Target, flagellar protein FliT from a Solirubrobacterales bacterium: MSSAEHGTQQAQTAPYEALARMIERELELTCTRDYEALESLKAEREALIASLPATPPASARAALQRAALMNKRVEIEILRVREALLLDAANVERVGRMARGYSPPRQERRHVEASA

Starting antibody Fv: VH: QVQLVQSGAEVKKPGASVKVSCKASGYTFGLSIISWVRQAPGQGIEWMGWIIPQIGLANYAQKVQGRVTMTTDRSTSTAYMDLRSLRSDDTAVYYCARSELSDDDSSPGDYPMRVWGQGTTVTVSS VL: DVVMTQSPLSLPVTLGQPASISCRSSQSLLGSDGNNALNWFQQRPGQSPRRLIYKASNLTSGVPDRFSGSGSGTDFTLKISRVEAEDVGFYYCMQDLQRPLTFGGGTKVEIK

Predicted structure:
């Protein structure tokens, strides 16, 4: 291939490689629970997606496959973090109720679960 | 093999929204792209956008940018196209079409738009 | 936008005879991968579209081999070597090189 053909092919693939690296970064930040950095990364991801070509070229397929694998790991990690935060919120709410000595039940599942 | 079954016909008033579903059945495990097109009565086919579910990556036609959102629920193998602020010229049959983005023997020539849904008629009238 | 122009718009055919449909794009469809990003679809009356040809000349699995595609750059042709009754309907070319993906206006094939 000529240098011009290599450059054109790389330019069509590079945004998808950047997407894959961004999802790897997202996994790292999720694992360390760096929520401020995750919020910043969201804006960068949106900007990158807006700049992508309309049709992914065949040359981007490996990057897309890698991105899909990493995205699955991010989703699993997000679910794990969400579950941990929900348990923490329930514990804080229970302790807060006990500390005040009395409070009206919340209308959510917790005031039914006050005995739990 | 793979079949796409879309939600039923909808009648809407101008200004409303519609959400069309596209459920995949059969062998659907690879990296895939789901495209949405529409066909107004007696007219040709207009591309609206596509989504790669495994990444959550969506790309929309400029004409509908801002009014359309394409999403997926991978637990039910269902794609959705949500079109808001409906106008009478949004009256059309809406189709989903799917292909796998494989680079091996398992799906040679699957891209683009290999498998089509049956279509969903959306009528927008006052 | 890449404009896709089909001719003829209406194509009355005799059963068993060949048929040919032309598609011209407003710019080259030759991609950096060396393939032309040109596809052909068939839409039978009352049905959803079905892809016949991809990358200008490749027959989709399950499509009869009486269909063939040719051409490159800006000029493309779909041929039916012997028209059968089930070939009645609309035929569309479509480019997937650039956003937005665009379709030709369609060619209606009907039996004389």

The site on FliT was a loop, Leu52 to Pro57, and the helical surface around it. Heavy-chain CDR-H2 reached from target Arg45 to Asn71, CDR-H1 rested on Pro56, Leu64 and Gln65, and CDR-L3 met Ala54 and Thr55. Numbering is sequential along each chain. All structures and effects on binding here were computed, not measured. Each mutant was compared with the baseline, the best design up to that point.

## Mutant 1: CDR-H2 and CDR-L3

Heavy-chain I55V and G56N with light-chain D96K boosted predicted binding. The smaller Val55 kept its backbone hydrogen bond to target Arg45 and its packing on Ala67 and Ala68, and also reached Leu19. Asn56 added a backbone bond to Arg45 where glycine had made no steady contact. These gains may have outweighed the loss of contacts to target Thr55 from light-chain position 96 and heavy-chain Tyr111. All three substitutions entered the baseline.

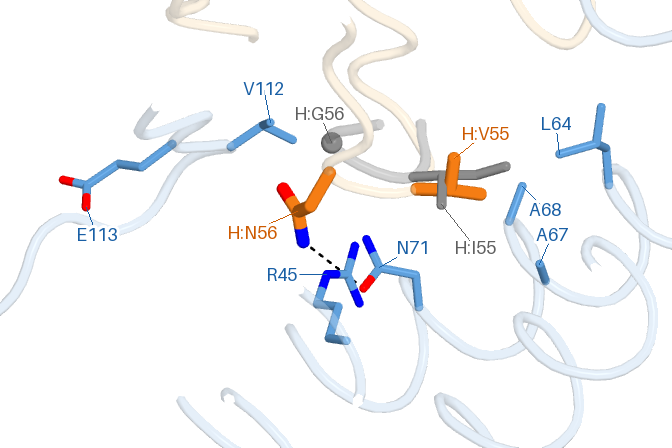
Heavy-chain I55V and G56N near target Arg45, Ala67 and Ala68, with old side chains gray, new ones orange and target residues blue. Dashes in these pictures mark polar contacts in a single prediction; the discussion ignores those that don't recur across predictions.

## Mutant 2: Position 101 in both chains

Modeling suggested that, with heavy-chain L101I and light-chain L101F, the binder lost affinity. Both leucines had only grazed FliT. The isoleucine gained a backbone hydrogen bond to target Arg61, and the phenylalanine packed on Ala54. However, heavy-chain Trp50 came off Pro56 and Gln54 lost its bond to Asn71, so the local gains seemed to come at CDR-H2's expense.

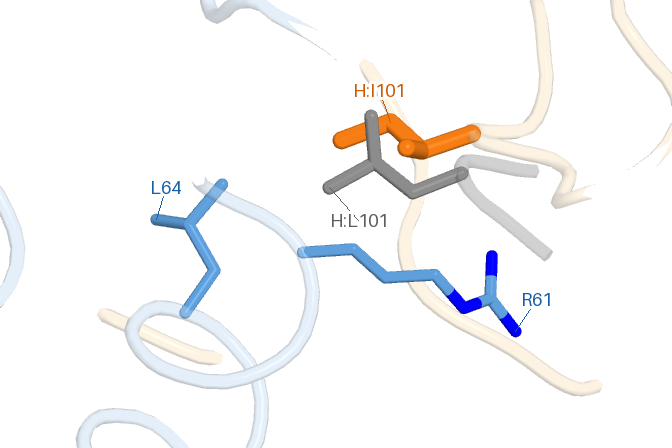
Heavy-chain L101I beside target Arg61 and Leu64.

## Mutant 3: Heavy-chain 102, light-chain 99

When heavy-chain S102A was paired with light-chain R99P, predicted binding fell sharply, and the complex could not be modeled with confidence. Ser102 had only brushed target Arg61, but Arg99 had packed on Ala54 and hydrogen-bonded to the Leu52 backbone. Proline cannot donate that bond, making it the likelier culprit.

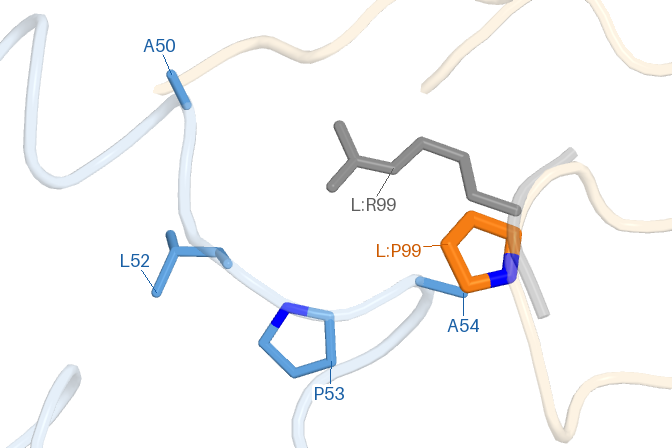
Light-chain R99P, laid onto the earlier pose, near target Leu52 and Ala54.

## Mutant 4: Heavy-chain 109, light-chain 101

Swapped into the baseline, heavy-chain G109R and light-chain L101Y severely impaired predicted binding, leaving no reliable pose. Gly109 had skimmed target Thr55 and Pro56, and Leu101 had skimmed Ala54 and Thr55. Larger side chains may have crowded this loop.

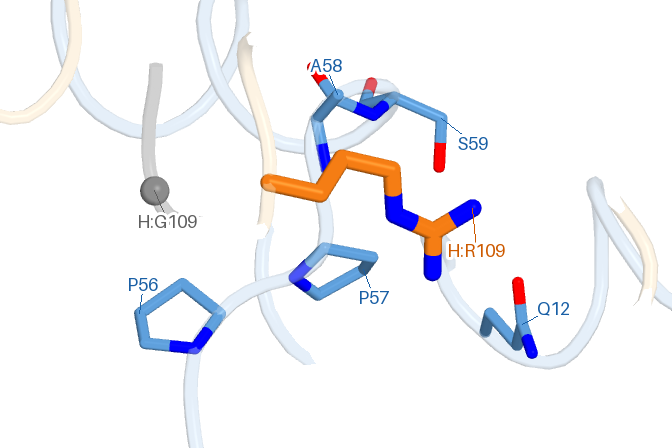
Heavy-chain G109R, laid onto the earlier pose, near target Pro56, Pro57 and Ala58.

## Mutant 5: Heavy-chain 57, light-chain 99

The models suggested that heavy-chain L57R with light-chain R99I cost the binder much of its affinity, and its placement became uncertain. Leu57 had packed on target Ile49 and Leu52, a greasy patch poorly suited to a charge. Isoleucine at 99 also lacked arginine's hydrogen-bonding tip. Either could explain the loss.

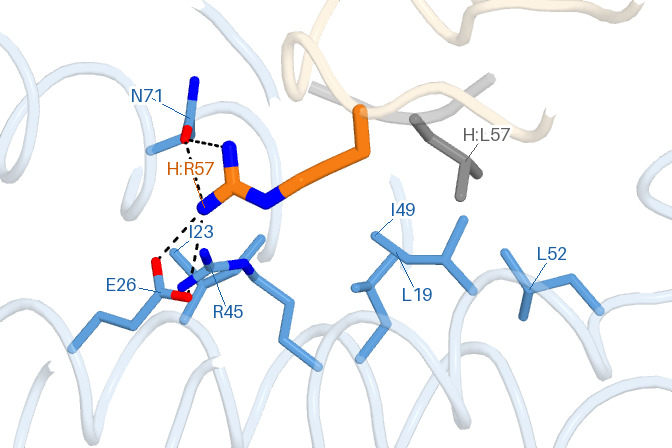
Heavy-chain L57R near target Arg45, Ile49 and Leu52.

## Mutant 6: Heavy-chain 33 and 52

With heavy-chain I33L and I52F, expected binding went far down, and no convincing pose emerged. Ile33 had packed on target Pro56, with Ile52 at the edge of the same residue. An aromatic ring at 52 may have been too bulky, though the substitutions were not tested separately.

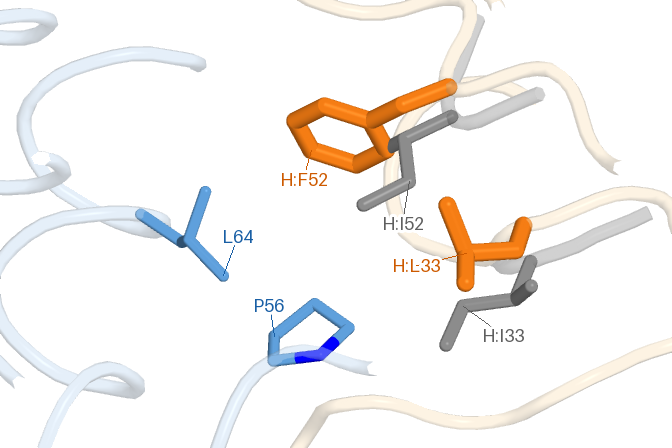
Heavy-chain I52F and I33L, laid onto the earlier pose, near target Pro56 and Leu64.

## Mutant 7: Heavy-chain 110, light-chain 101

Heavy-chain D110F and light-chain L101Q greatly weakened predicted binding. Asp110 had been in slight contact with target Ala58, and Leu101 with Ala54 and Thr55. The mutant had no dependable pose, and those faint contacts did not explain so large a loss.

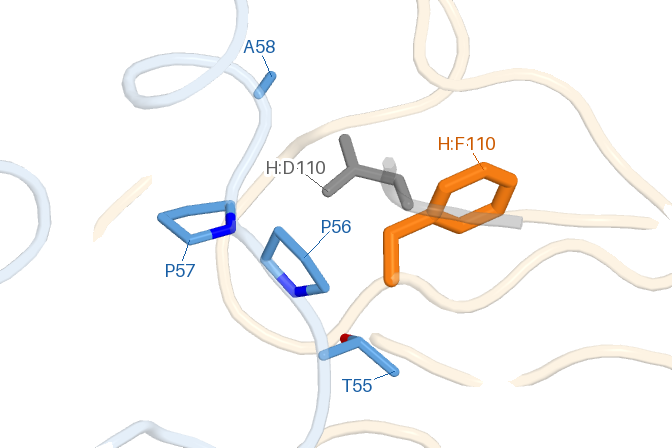
Heavy-chain D110F, laid onto the earlier pose, beside target Thr55 through Ala58.

## Mutant 8: Heavy-chain 33 and 51

In the model, the binder roughly retained its affinity after heavy-chain I33Q and I51Q. Gln33 only grazed target Thr55 and Pro56, where isoleucine had packed on Pro56, and position 51 made no steady contact before or after. Close packing from position 33 thus appeared dispensable here. The baseline was kept.

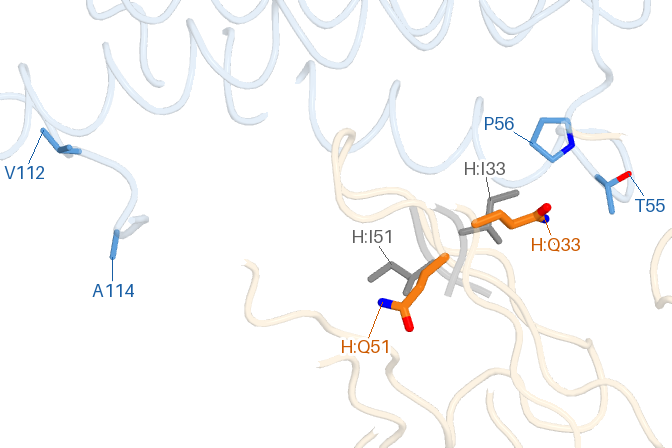
Heavy-chain I33Q and I51Q with target Thr55 and Pro56.

## Mutant 9: Heavy-chain 33 and 58, light-chain 32

On adding heavy-chain I33V and A58G with light-chain S32H, predicted binding went down. The shorter Val33 lost target Pro56, and His32 lost serine's hydrogen bond to Gln12. Gly58 still brushed Ile49 and picked up only glancing contacts with FliT's C-terminal tail. Since the previous mutant tolerated looser packing at 33, the missing Gln12 bond may have contributed.

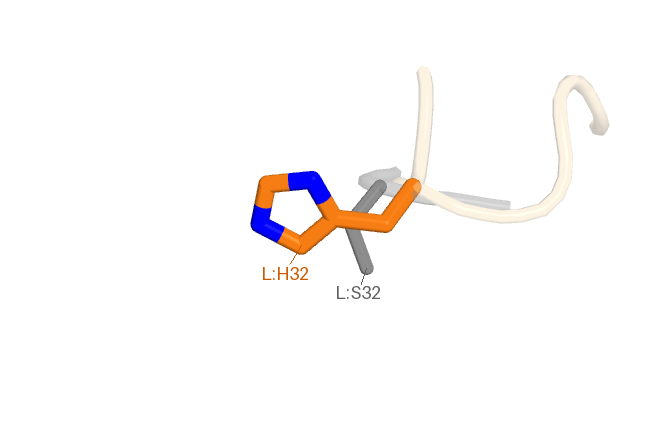
Light-chain S32H, with the old binder laid onto the new pose and no target residue close enough to draw.

## Mutant 10: Heavy-chain 31 and 109, light-chain 101

Heavy-chain L31F and G109T with light-chain L101Y badly impaired predicted binding and gave no trustworthy pose. Leu31 had packed on target Leu64 and Gln65, where a rigid ring might fit less well. The other substitutions again added bulk beside the target loop, so no single cause stood out.

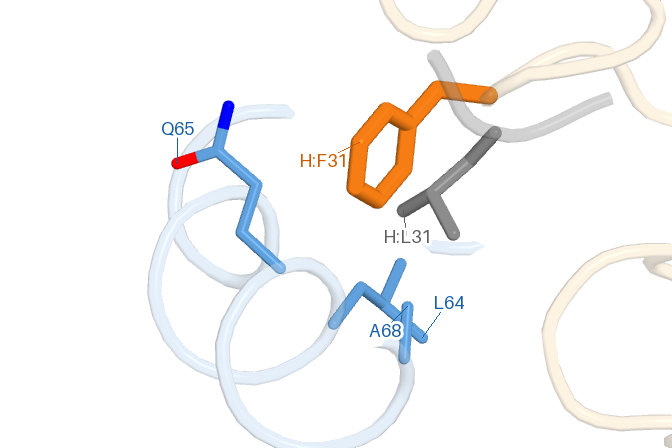
Heavy-chain L31F near target Leu64, Gln65 and Ala68.

## Mutant 11: Heavy-chain 53 and 110, light-chain 98

Modeling indicated that, with heavy-chain P53F and D110M and light-chain Q98L, the binder lost a great deal of affinity. Phe53, like the proline, made no steady contact, while Met110 and Leu98 merely skimmed FliT. Elsewhere, light-chain Arg99 gained a bond to the target Ile49 backbone, but heavy-chain Leu57 left Leu52 and framework Arg74 lost its salt bridge to Glu75. Removing the proline may have reshaped CDR-H2.

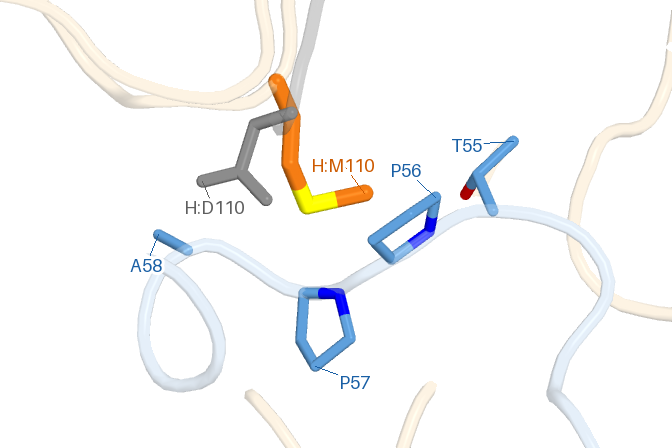
Heavy-chain D110M beside target Thr55, Pro56 and Ala58.

## Mutant 12: Heavy-chain 31, 55 and 56

With heavy-chain L31K, V55L and N56D, computed binding dropped steeply and the pose became unreliable. Lysine brought a charge to the contact with target Leu64, and leucine changed the shape that had fitted against Leu19, Ala67 and Ala68. Aspartate might seem a natural partner for Arg45, but Asn56 had bonded through its backbone, so a salt bridge was never assured.

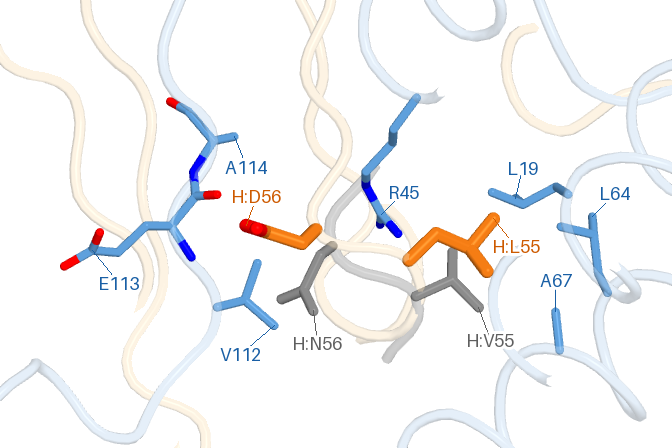
Heavy-chain V55L and N56D, laid onto the earlier pose, near target Leu19, Arg45 and Ala67.

## Mutant 13: Heavy-chain 57 and 108

Placed in the baseline, heavy-chain L57I and P108H improved predicted binding. Ile57 kept target Ile49 and traded Leu52 for Leu19, while His108 gave up proline's packing on Arg61. Isoleucine branches closer to the backbone and may have suited this hydrophobic patch better, though an indirect effect of His108 remained possible. Both were carried forward.

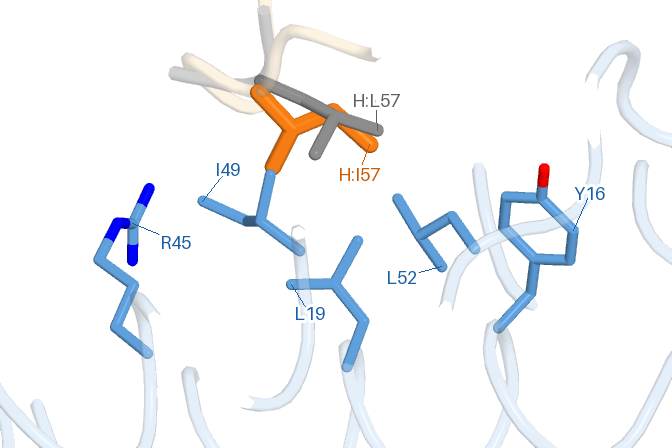
Heavy-chain L57I among target Leu19, Ile49 and Leu52.

## Mutant 14: Heavy-chain 31 and 101

The binder was predicted to lose affinity with heavy-chain L31M and L101A. Met31 held target Leu64 but let go of Gln65. Ala101 lost the backbone hydrogen bond that Leu101 made to Arg61 in this baseline. Together they apparently loosened the grip on that helix.

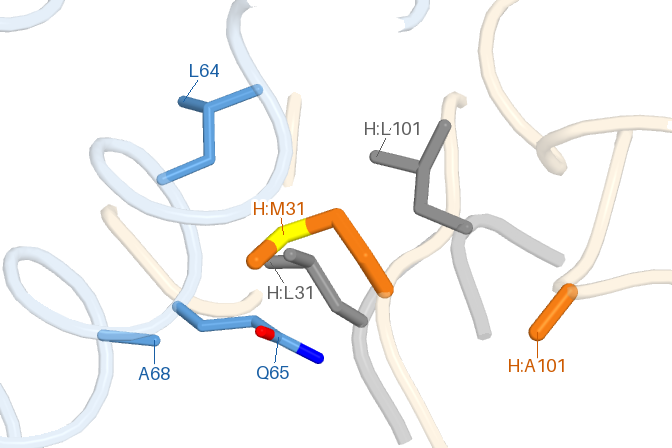
Heavy-chain L31M and L101A, with target Leu64, Gln65 and Ala68.

## Mutant 15: Heavy-chain 33, light-chain 99

When heavy-chain I33L was combined with light-chain R99K, predicted binding went up. Leu33 preserved the packing on target Pro56. Arg99 had only packed on Ala54 in this baseline, whereas Lys99 packed on Pro53 and Ala54 and hydrogen-bonded to the backbones of Ala50 and Leu52. Light-chain Leu101 also settled onto Ala54. Lysine's amino group suits exposed backbone carbonyls, a plausible source of the gain. Both substitutions joined the baseline, and Leu33's presence pointed to I52F as the likelier problem in mutant 6.

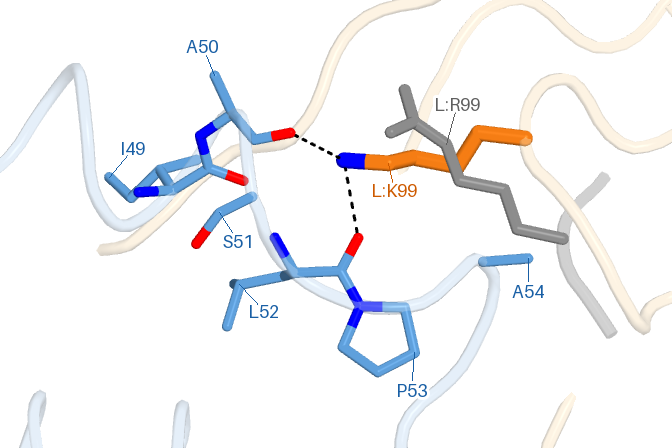
Light-chain R99K beside target Ala50, Leu52, Pro53 and Ala54.

## Mutant 16: Heavy-chain 33 and 101

Heavy-chain L33N and L101Q strongly impaired predicted binding, and the binder could not be placed reliably. Polar amides replaced one leucine on target Pro56 and another lightly touching Arg61 and Leu64. Glutamine had been tolerated at 33, so polarity there was an incomplete explanation. Asparagine's shorter reach or the change at 101 may have mattered.

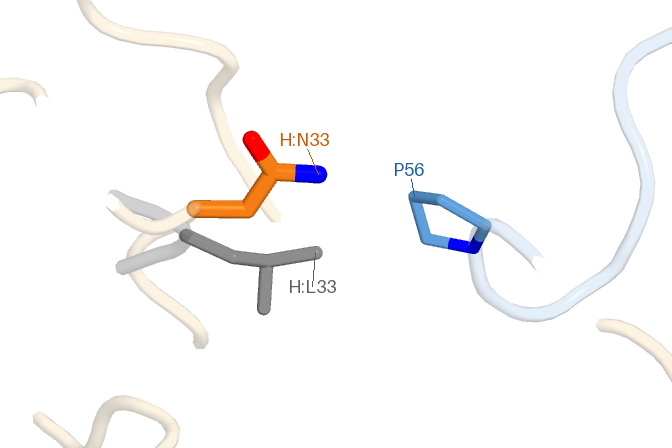
Heavy-chain L33N, laid onto the earlier pose, beside target Pro56.

## Mutant 17: Heavy-chain 32 and 109, light-chain 37

Modeling suggested a large loss of affinity with heavy-chain S32Y and G109F and light-chain A37Y. Neither tyrosine made steady contact, just like the residues they replaced. Phe109 packed on target Pro56, Pro57, Ala58, Arg61 and Leu64, where glycine had no lasting contact. The contacts did not explain the loss, but the added rings may have strained the antibody's loops.

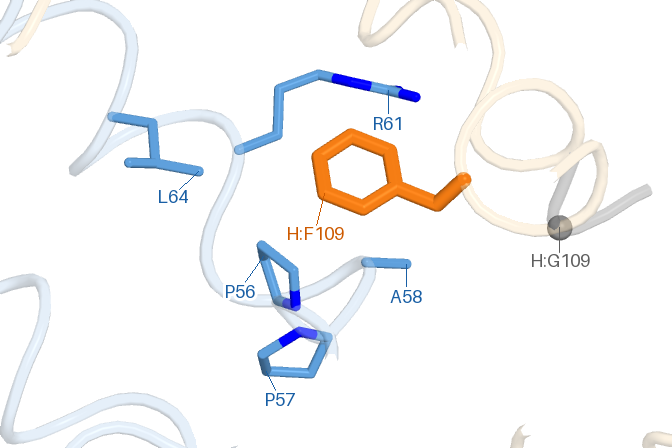
Heavy-chain G109F against target Pro56, Pro57, Ala58, Arg61 and Leu64.

## The final design

Mutant 15 was the best overall, carrying heavy-chain I33L, I55V, G56N, L57I and P108H with light-chain D96K and R99K. Its predicted binding was far better than the starting design's, with moderate confidence in the interface.

Final sequence: VH: QVQLVQSGAEVKKPGASVKVSCKASGYTFGLSLISWVRQAPGQGIEWMGWIIPQVNIANYAQKVQGRVTMTTDRSTSTAYMDLRSLRSDDTAVYYCARSELSDDDSSHGDYPMRVWGQGTTVTVSS VL: DVVMTQSPLSLPVTLGQPASISCRSSQSLLGSDGNNALNWFQQRPGQSPRRLIYKASNLTSGVPDRFSGSGSGTDFTLKISRVEAEDVGFYYCMQKLQKPLTFGGGTKVEIK

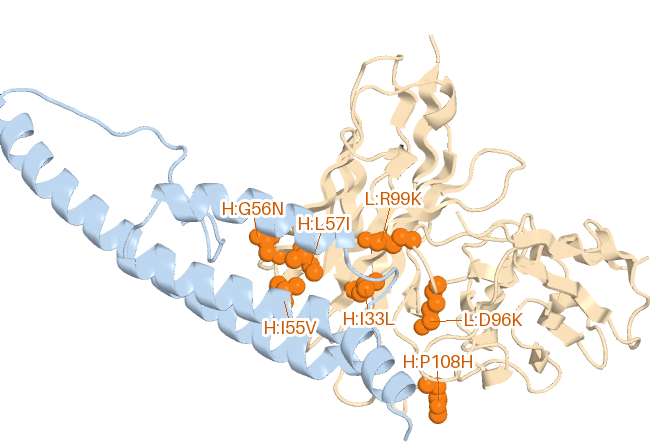
The final complex, with the target pale blue, the binder pale orange and side chains that differ from the start as orange spheres.

## What FliT wants from a binder

On the helices, the predictions favored compact aliphatic side chains: heavy-chain Leu31 on target Leu64 and Gln65, Ile52 on Leu64, Val55 on Ala67 and Ala68, and Ile57 on Leu19 and Ile49. Around these, the heavy-chain backbone bonded to Arg45 from Val55 and Asn56 and to Asn71 from Gln54, while Arg74 supplied a positive partner for Glu75.

Along the target loop, they favored hydrogen-bond donors for the exposed backbone, with light-chain Lys99 reaching Ala50 and Leu52 and heavy-chain Trp50 reaching Ala54. Nonpolar packing came from heavy-chain Leu33, Tyr111 and Pro112 and light-chain Leu101.

The predictions disfavored mutants with charge at heavy-chain 31 or 57, rings at heavy-chain 31, 52 or 53, or no donor at light-chain 99. Every tested replacement of heavy-chain Leu101, Gly109 or Asp110, or of light-chain Leu101, also came in a mutant predicted to bind worse. Because substitutions always came in groups, these preferences remain inferences.